# Mutating an antibody Fv against an AP complex sigma subunit

A phenylalanine on a helix of the target, the AP complex subunit sigma from Glomeromycetes, sits between the two chains of an antibody Fv. Every structure and every shift in binding described here comes from calculation, with nothing measured.

Target: MLRFFLFINKQGQTRFSRYYNVQLQPEERVLMEADISRKCLKRGDSQCSIFEFREYKLAFRRYASLFFVIGFDEEENHLAILELVHAYVEILNAYFDNVCELDIMFNIEKVHVILEEMVLNGRIVETNKNNVLAPVLEMDKTSK

Starting design: VH: QVQLQESGPGLVKPSETLSLTCTVSGFSVRYYGWHWVRQAPGKGLEWLGVIDTFEETHYNTPFTSRLTISVDTSKNQFSLKLSSVTAADTAVYYCARPGTRGAFHWGQGTLVTVSS VL: EIVLTQSPDFQSVTPKEKVTITCRASQSVGNNLHWYQQKPDQSPKLLIKHASKLESGIPSRFSGSGSGTDFTLTINSLEAEDAATYYCQQSDSLPFTFGQGTKLEIK

A model of the two together, with the target as the first chain:
């Protein structure tokens, strides 16, 4: 089961977070995210890494000015997690026309919505770019 | 159907605090950065600042000591306060929501006159 | 801070003519450059986003081009309703900045 998704910038600030069935108070999440941030920054220019962290496994991948982190359980397939990381960034890039940190800071709704099309209750349910984007773009039309 | 509506006093005395509210419909304020822009009569557009989705604020340099932008998620509103106003702060004030890559969707604007 | 310089400041034009407005950035903004139309006593209206993408509901006589530092807004076959002030805006970095504006009038 997927437990959380994080985008962390090079200054160690969390720019996006989504949790699935995690029994942590908000204050505990802030402390955990700070610990994860420190570990990601210490790993330097590593392009991809999977490692143990508390009761989770973390997949860490660098994207431009952001670090993308997925927390997951023992039952998840590492290749599926790597595929998910790639697909999510690819879809964000298609929607935002090359996603950047300012898009996350100022327009986070579609970051959440795109993830919800791909992951339901911590389970991967869709990774095809067109299938994910179609309902998201339809939402934009009805918001007018 | 989506609206950004500025509200507040149209007249403010010098040295007092200018206070405006932007009411948002069709969007949740917690998911967007919320910008304020102003335009003095006969002049161009001036970006004032933003409160981002993390409730962190970024102000244009001339305003860092006087400007406060805040969000109220329960009312789906965000606000501007500009302290110690002078006649130079007379302007139409706009609230704005960014689209992708920071292109703006604008409110209707409200004129604030700073006068004795 | 990134300075945007528009040219010209003012232009009086005949209907049906082609109009070109330029915006130059003091440093590269990629395609994070947007164009607005503002009519008297109205809020700005988004015309072109991402340098060249026409906003939904905007007439096709409007187009944008450029990247980096040099950008152009073009109005093919000017209509009377296009009399307005036009602004460019960059969103590459904070603070966001605007050009000084270009006022178009109809002869």
């Amino acid at each position: 089961m997927l437990r959380f998704f994080l985008f962390i910038n090079k200054q160690g600030q969390t720019r996006f977070s989504r949790y699935y069935n995690v029994q942590l108070q908000p204050e505990e999440r802030v402390l955990m995210e700070a610990d994860i941030s420190r570990k990601c920054l210490k790993r330097g220019d590593s392009q991809c890494s999977i490692f143990e962290f508390r009761e989770y496994k973390l997949a860490f991948r660098r994207y431009a000015s952001l670090f993308f982190v997925i927390g997951f359980d023992e039952e998840e397939n590492h290749l599926a997690i790597l595929e998910l990381v790639h697909a999510y960034v690819e879809i964000l890039n298609a929607y935002f026309d090359n996603v950047c940190e300012l898009d996350i800071m100022f327009n986070i709704e579609k970051v959440h919505v795109i993830l919800e099309e791909m992951v339901l209750n911590g389970r991967i349910v869709e990774t095809n770019k067109n299938n994910v984007l179609a309902p998201v773009l339809e939402m934009d039309k009805t918001s007018k | 159907q989506v609206q950004l509506q500025e509200s507040g006093p149209g007249l403010v005395k010098p040295s007092e605090t200018l206070s405006l509210t932007c009411t948002v419909s069709g969007f949740s304020v917690r998911y967007y950065g919320w910008h304020w822009v102003r335009q003095a009569p006969g002049k161009g557009l001036e970006w004032l600042g933003v409160i981002d989705t993390f409730e962190e604020t970024h102000y244009n340099t001339p305003f860092t000591s006087r400007l406060t932008i805040s969000v109220d998620t329960s009312k789906n509103q965000f606000s501007l306060k500009l302290s110690s106003v002078t006649a130079a702060d007379t302007a139409v004030y706009y609230c704005a929501r960014p689209g992708t890559r920071g292109a703006f969707h604008w409110g209707q604007g409200t004129l604030v006159t700073v006068s004795s | 801070e990134i300075v945007l310089t528009q040219s010209p400041d003012f232009q009086s034009v005949t209907p049906k003519e082609k109009v070109t407005i330029t915006c130059r950035a003091s440093q590269s903004v990629g395609n994070n450059l947007h164009w607005y139309q503002q009519k008297p006593d109205q809020s700005p209206k988004l015309l072109i986003k991402h340098a060249s993408k026409l906003e939904s509901g905007i007439p096709s006589r409007f187009s944008g081009s450029g990247s980096g530092t040099d950008f152009t807004l073009t109005i093919n076959s000017l209509e009377a309703e296009d009399a307005a002030t036009y602004y460019c805006q960059q969103s590459d970095s904070l603070p966001f900045t605007f050009g000084q504006g270009t006022k178009l009038e109809i002869k």

Binder residues carry HC (heavy chain) or LC (light chain), and unprefixed residues are the target's. Numbering is sequential along each chain.

That phenylalanine is Phe106. At the start, HC Val50, HC Asp52, HC Thr53, HC Pro98, LC Leu94 and LC Phe96 surround it, while the HC backbone hydrogen-bonds to the backbone of Met105, Phe106, Ile108 and Glu109. Each mutant is built on and compared with the template, the best design so far.

Mutant 1. HC threonine 53 to proline with HC phenylalanine 54 to glycine, both in CDR-H2, is predicted to be strongly deleterious. In the template, HC Thr53 hydrogen-bonds to the backbone of Ile104 and Met105, and HC Phe54 lies against Arg15 and Met105. The mutant has no reliable pose. Proline lacks both the hydroxyl and the amide hydrogen, and glycine removes the ring, so either could be responsible.

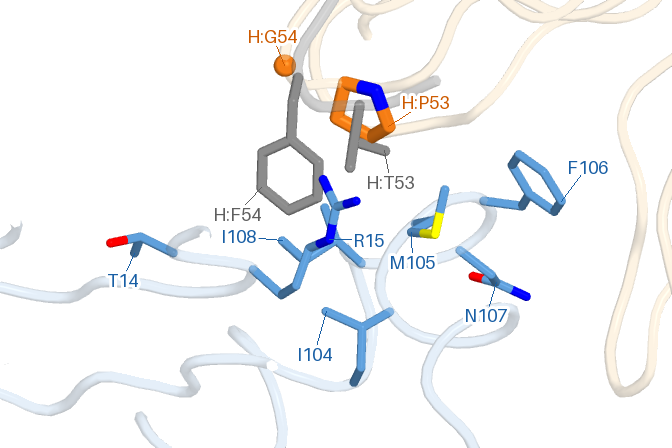
HC threonine 53 to proline and HC phenylalanine 54 to glycine, laid onto the template's pose, with old side chains gray, new ones orange and target residues, including Arg15 and Met105, blue. These views use one predicted model apiece and draw its polar contacts as dashes; a bond that most other predictions lack is treated as absent in the text.

Mutant 2. HC tyrosine 32 to serine in CDR-H1 and LC phenylalanine 96 to isoleucine in CDR-L3 give a large predicted loss. HC Tyr32 rests on Asn107 and Glu109 and hydrogen-bonds to the latter, while LC Phe96 meets Phe106. The new contacts are uncertain, but serine probably falls short of Glu109, and isoleucine gives up ring-to-ring packing.

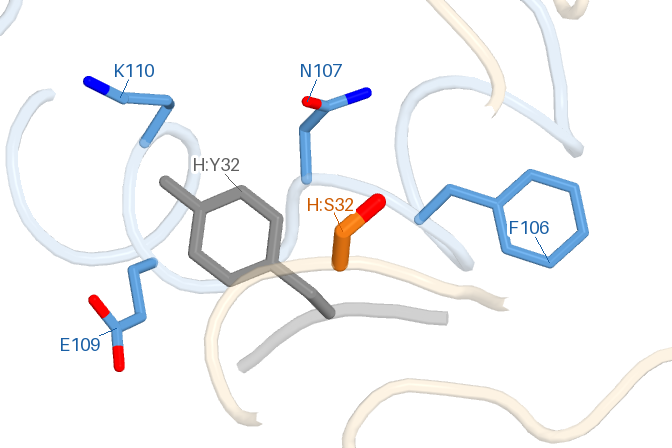
HC tyrosine 32 to serine, with Asn107, Glu109 and Lys110.

Mutant 3. HC arginine 101 to alanine in CDR-H3, with LC serine 56 to aspartate in CDR-L2, is heavily disfavored by the calculation. The arginine donates hydrogen bonds to the backbone of Asp97 and Asn98, which a methyl side chain cannot do. LC Ser56 only grazes Lys144, making the arginine the likelier cause, though no dependable model of the mutant confirms this.

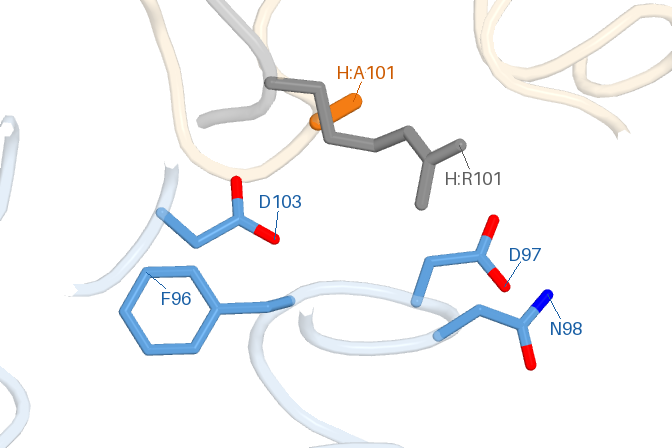
HC arginine 101 to alanine, with Asp97, Asn98 and Asp103.

Mutant 4. HC threonine 53 to valine with HC histidine 58 to tyrosine, both in CDR-H2, is predicted to be beneficial. Valine gives up the hydroxyl's hydrogen bonds but keeps the backbone bond to Met105 and the packing against Met105, Phe106 and Ile108. HC Tyr58 lies against Met105, which histidine hardly reaches. Better burial of that methionine may outweigh the lost bonds and a lost contact between HC Tyr31 and His112. Both mutations enter the template.

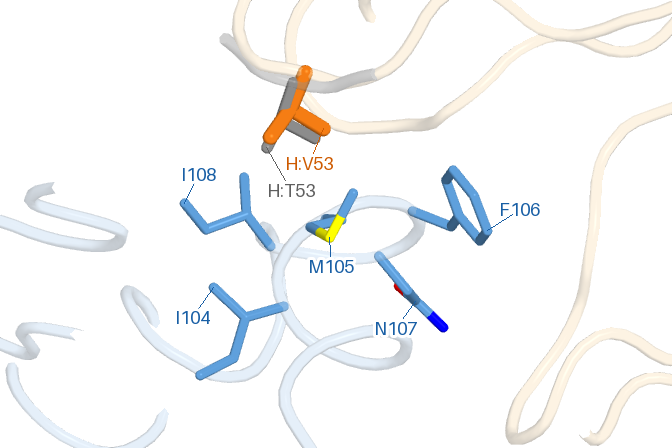
HC threonine 53 to valine, with Ile104, Met105, Phe106 and Ile108.

Mutant 5. HC valine 53 to proline and LC leucine 94 to isoleucine, in CDR-L3, are together expected to hurt badly. The Fv can no longer be placed with confidence. Proline may break the backbone bond from HC Val53 to Met105, and moving the branch point of LC Leu94 could disturb its fit against Phe106.

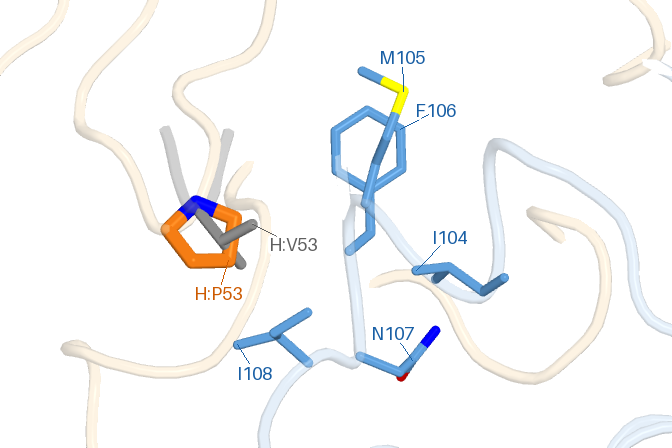
HC valine 53 to proline, with Met105, Phe106 and Ile108.

Mutant 6. With HC proline 98 to isoleucine in CDR-H3 and LC aspartate 92 to glutamate in CDR-L3, the Fv is predicted to bind more tightly. Isoleucine meets Phe106 as proline does, and either acid only brushes Leu102. HC Gly99 gains a backbone hydrogen bond to Asn107, perhaps because removing proline frees the loop. Packing is lost between HC Gln1 and Lys144, HC Val53 and Phe106, and HC Thr100 and the target's Phe96. This mutant becomes the template.

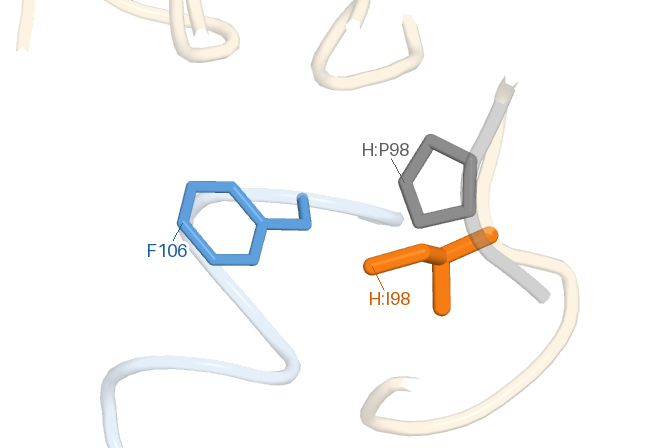
HC proline 98 to isoleucine, with Phe106.

Mutant 7. HC tyrosine 31 to histidine in CDR-H1, plus HC isoleucine 98 to leucine, brings a steep predicted loss. In the template, HC Tyr31 covers Ile108 and Glu109, and HC Ile98 touches Phe106. No trustworthy pose emerges. A smaller, more polar ring may cover Ile108 poorly, or leucine's different branching may misfit beside Phe106.

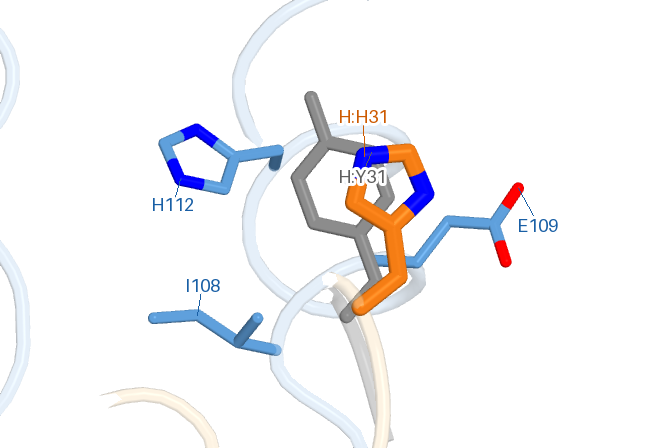
HC tyrosine 31 to histidine, with Ile108, Glu109 and His112.

Mutant 8. HC phenylalanine 54 to arginine with HC glutamate 55 to glycine is predicted to be severely deleterious. HC Phe54 leans on Arg15 and Met105, whereas HC Glu55 has no lasting contact. The mutant's placement is unresolved, but adding a positive charge and removing a negative one near Arg15 plausibly creates repulsion.

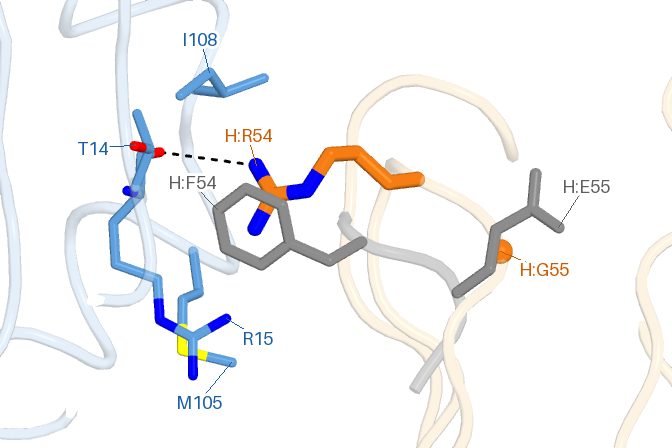
HC phenylalanine 54 to arginine and HC glutamate 55 to glycine, with Arg15 and Met105.

Mutant 9. HC valine 53 to serine, with LC asparagine 31 to serine in CDR-L1, is strongly disfavored by the calculation. HC Ser53 hydrogen-bonds to the Met105 backbone and still touches Ile108, but it, HC Asp52 and HC Phe54 all stop packing against Met105. The hydrogen bonds from LC Asn31 to Asp97 and from HC Gly99 to Asn107 also go. HC Phe54 now reaches Ile108 and HC Arg101 forms a salt bridge with Asp97, apparently too little to compensate.

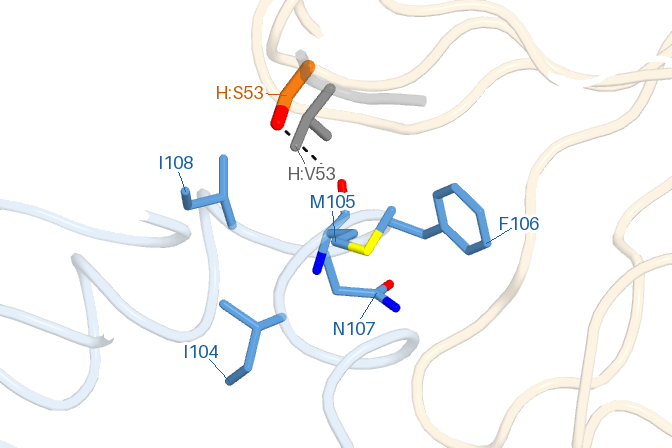
HC valine 53 to serine, with Met105, Phe106 and Ile108.

Mutant 10. Carrying HC tyrosine 31 to aspartate and HC isoleucine 98 to threonine, the Fv is predicted to bind far more weakly. Without a credible pose, the reasons are inferred. Aspartate replaces the ring over Ile108 and Glu109 with a charge that Glu109 may repel, and threonine offers Phe106 less nonpolar surface.

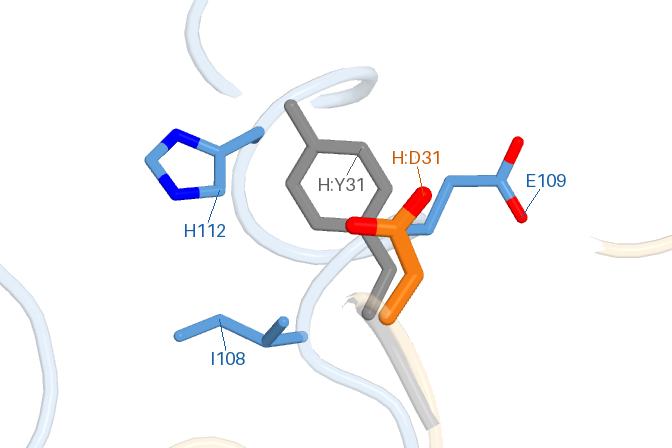
HC tyrosine 31 to aspartate, with Ile108, Glu109 and His112.

Mutant 11. HC phenylalanine 54 to tyrosine and, in CDR-H3, HC threonine 100 to glycine yield a predicted gain. Tyrosine keeps the ring against Arg15 and Met105 and adds a hydrogen bond to the Arg15 backbone. HC Thr100 skims Tyr95 and Asn107, whereas glycine skims Leu102, Asp103, Phe106 and Asn107. The loop seems to resettle: HC Arg101 gains packing against Leu102, while HC Ile98 loses its packing against Phe106 and HC Gly99 its bond to Asn107. Either mutation could supply the gain, and the template takes both.

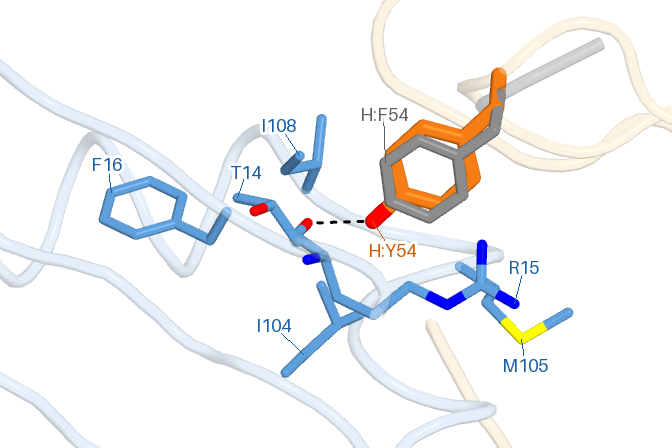
HC phenylalanine 54 to tyrosine, with Thr14, Arg15, Phe16 and Met105.

Mutant 12. HC arginine 101 to serine with LC glutamate 92 to leucine is expected to hurt. In this template the arginine forms a salt bridge with Asp103, hydrogen-bonds to the Asn98 backbone and lies along Cys100 and Leu102. Serine holds no steady contact, which probably explains the loss, since LC Leu92 stays as marginal to Leu102 as the glutamate. New contacts from LC His50 to Asp97 and LC Phe96 to Leu102 do not appear to make up for it.

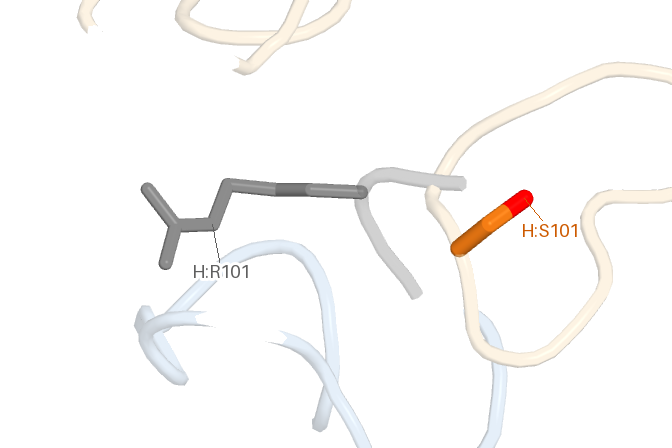
HC arginine 101 to serine, with the old binder laid onto the new pose.

Mutant 13. HC tyrosine 32 to tryptophan and HC valine 53 to isoleucine produce a large predicted loss. HC Tyr32 hydrogen-bonds to both Glu109 and Lys110 in the template, and HC Val53 fits against Met105 and Ile108. The mutant cannot be modelled reliably. Tryptophan lacks the hydroxyl, and either larger side chain may crowd the interface.

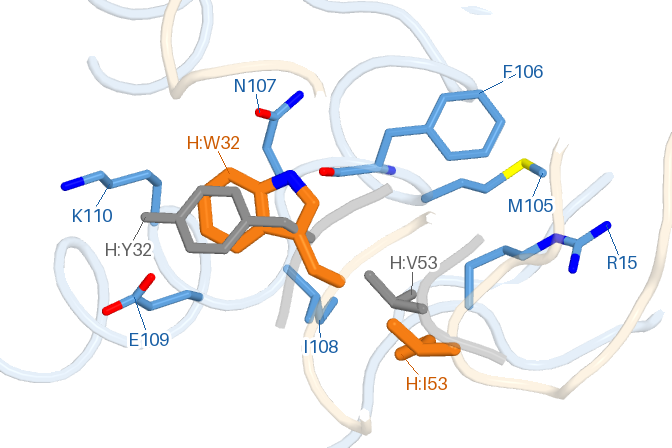
HC tyrosine 32 to tryptophan and HC valine 53 to isoleucine, with Met105, Ile108, Glu109 and Lys110.

Mutant 14. HC valine 53 to leucine with LC phenylalanine 96 to leucine is sharply disfavored by the calculation. No convincing pose shows the new contacts. Leucine may be too long for valine's place beside Met105 and Ile108, and Phe106 loses an aromatic partner in the LC.

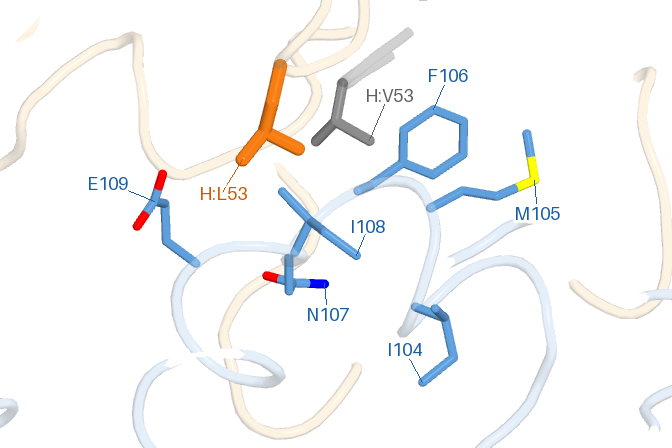
HC valine 53 to leucine, with Met105, Phe106 and Ile108.

The best design is mutant 11, which differs from the start by HC Val53, HC Tyr54, HC Tyr58, HC Ile98, HC Gly100 and LC Glu92. It is predicted to bind far more tightly than the starting Fv, with moderate confidence in the modelled interface.

Final design: VH: QVQLQESGPGLVKPSETLSLTCTVSGFSVRYYGWHWVRQAPGKGLEWLGVIDVYEETYYNTPFTSRLTISVDTSKNQFSLKLSSVTAADTAVYYCARIGGRGAFHWGQGTLVTVSS VL: EIVLTQSPDFQSVTPKEKVTITCRASQSVGNNLHWYQQKPDQSPKLLIKHASKLESGIPSRFSGSGSGTDFTLTINSLEAEDAATYYCQQSESLPFTFGQGTKLEIK

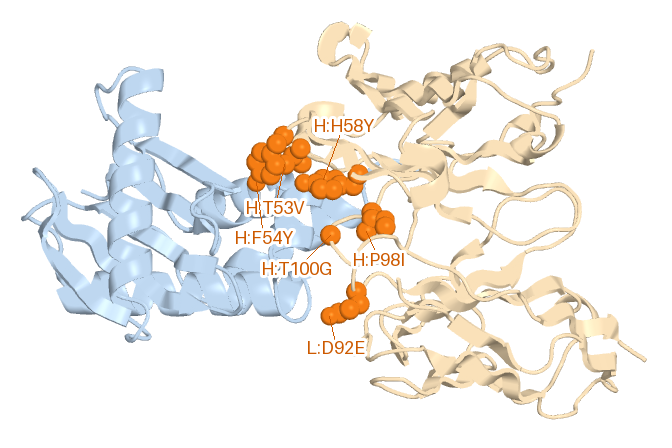
The whole final complex, with the target pale blue, the binder pale orange and side chains that differ from the start as orange spheres.

Because the mutations come in pairs, what this target wants at any one position is an inference. The predictions favor a largely nonpolar enclosure for Phe106, formed by HC His35, HC Val50, HC Asp52, LC Leu94 and an aromatic LC Phe96. They favor covering Met105 with a small, beta-branched side chain at HC 53 and aromatic rings at HC 54 and HC 58, with tyrosine at HC 54 also bonding to the Arg15 backbone. The backbone hydrogen bonds of HC 31, HC 33 and HC 53 persist from start to final design.

Around this core, the calculation favors tyrosines at HC 31 and HC 32 along Asn107 to Lys110, a long positive side chain at HC 101 near Asp103, and a hydrogen-bond partner for Asp97 at LC 31. It disfavors mutants with proline, serine or anything larger than valine at HC 53, glycine or arginine at HC 54, an acid at HC 31, or a short side chain at HC 101.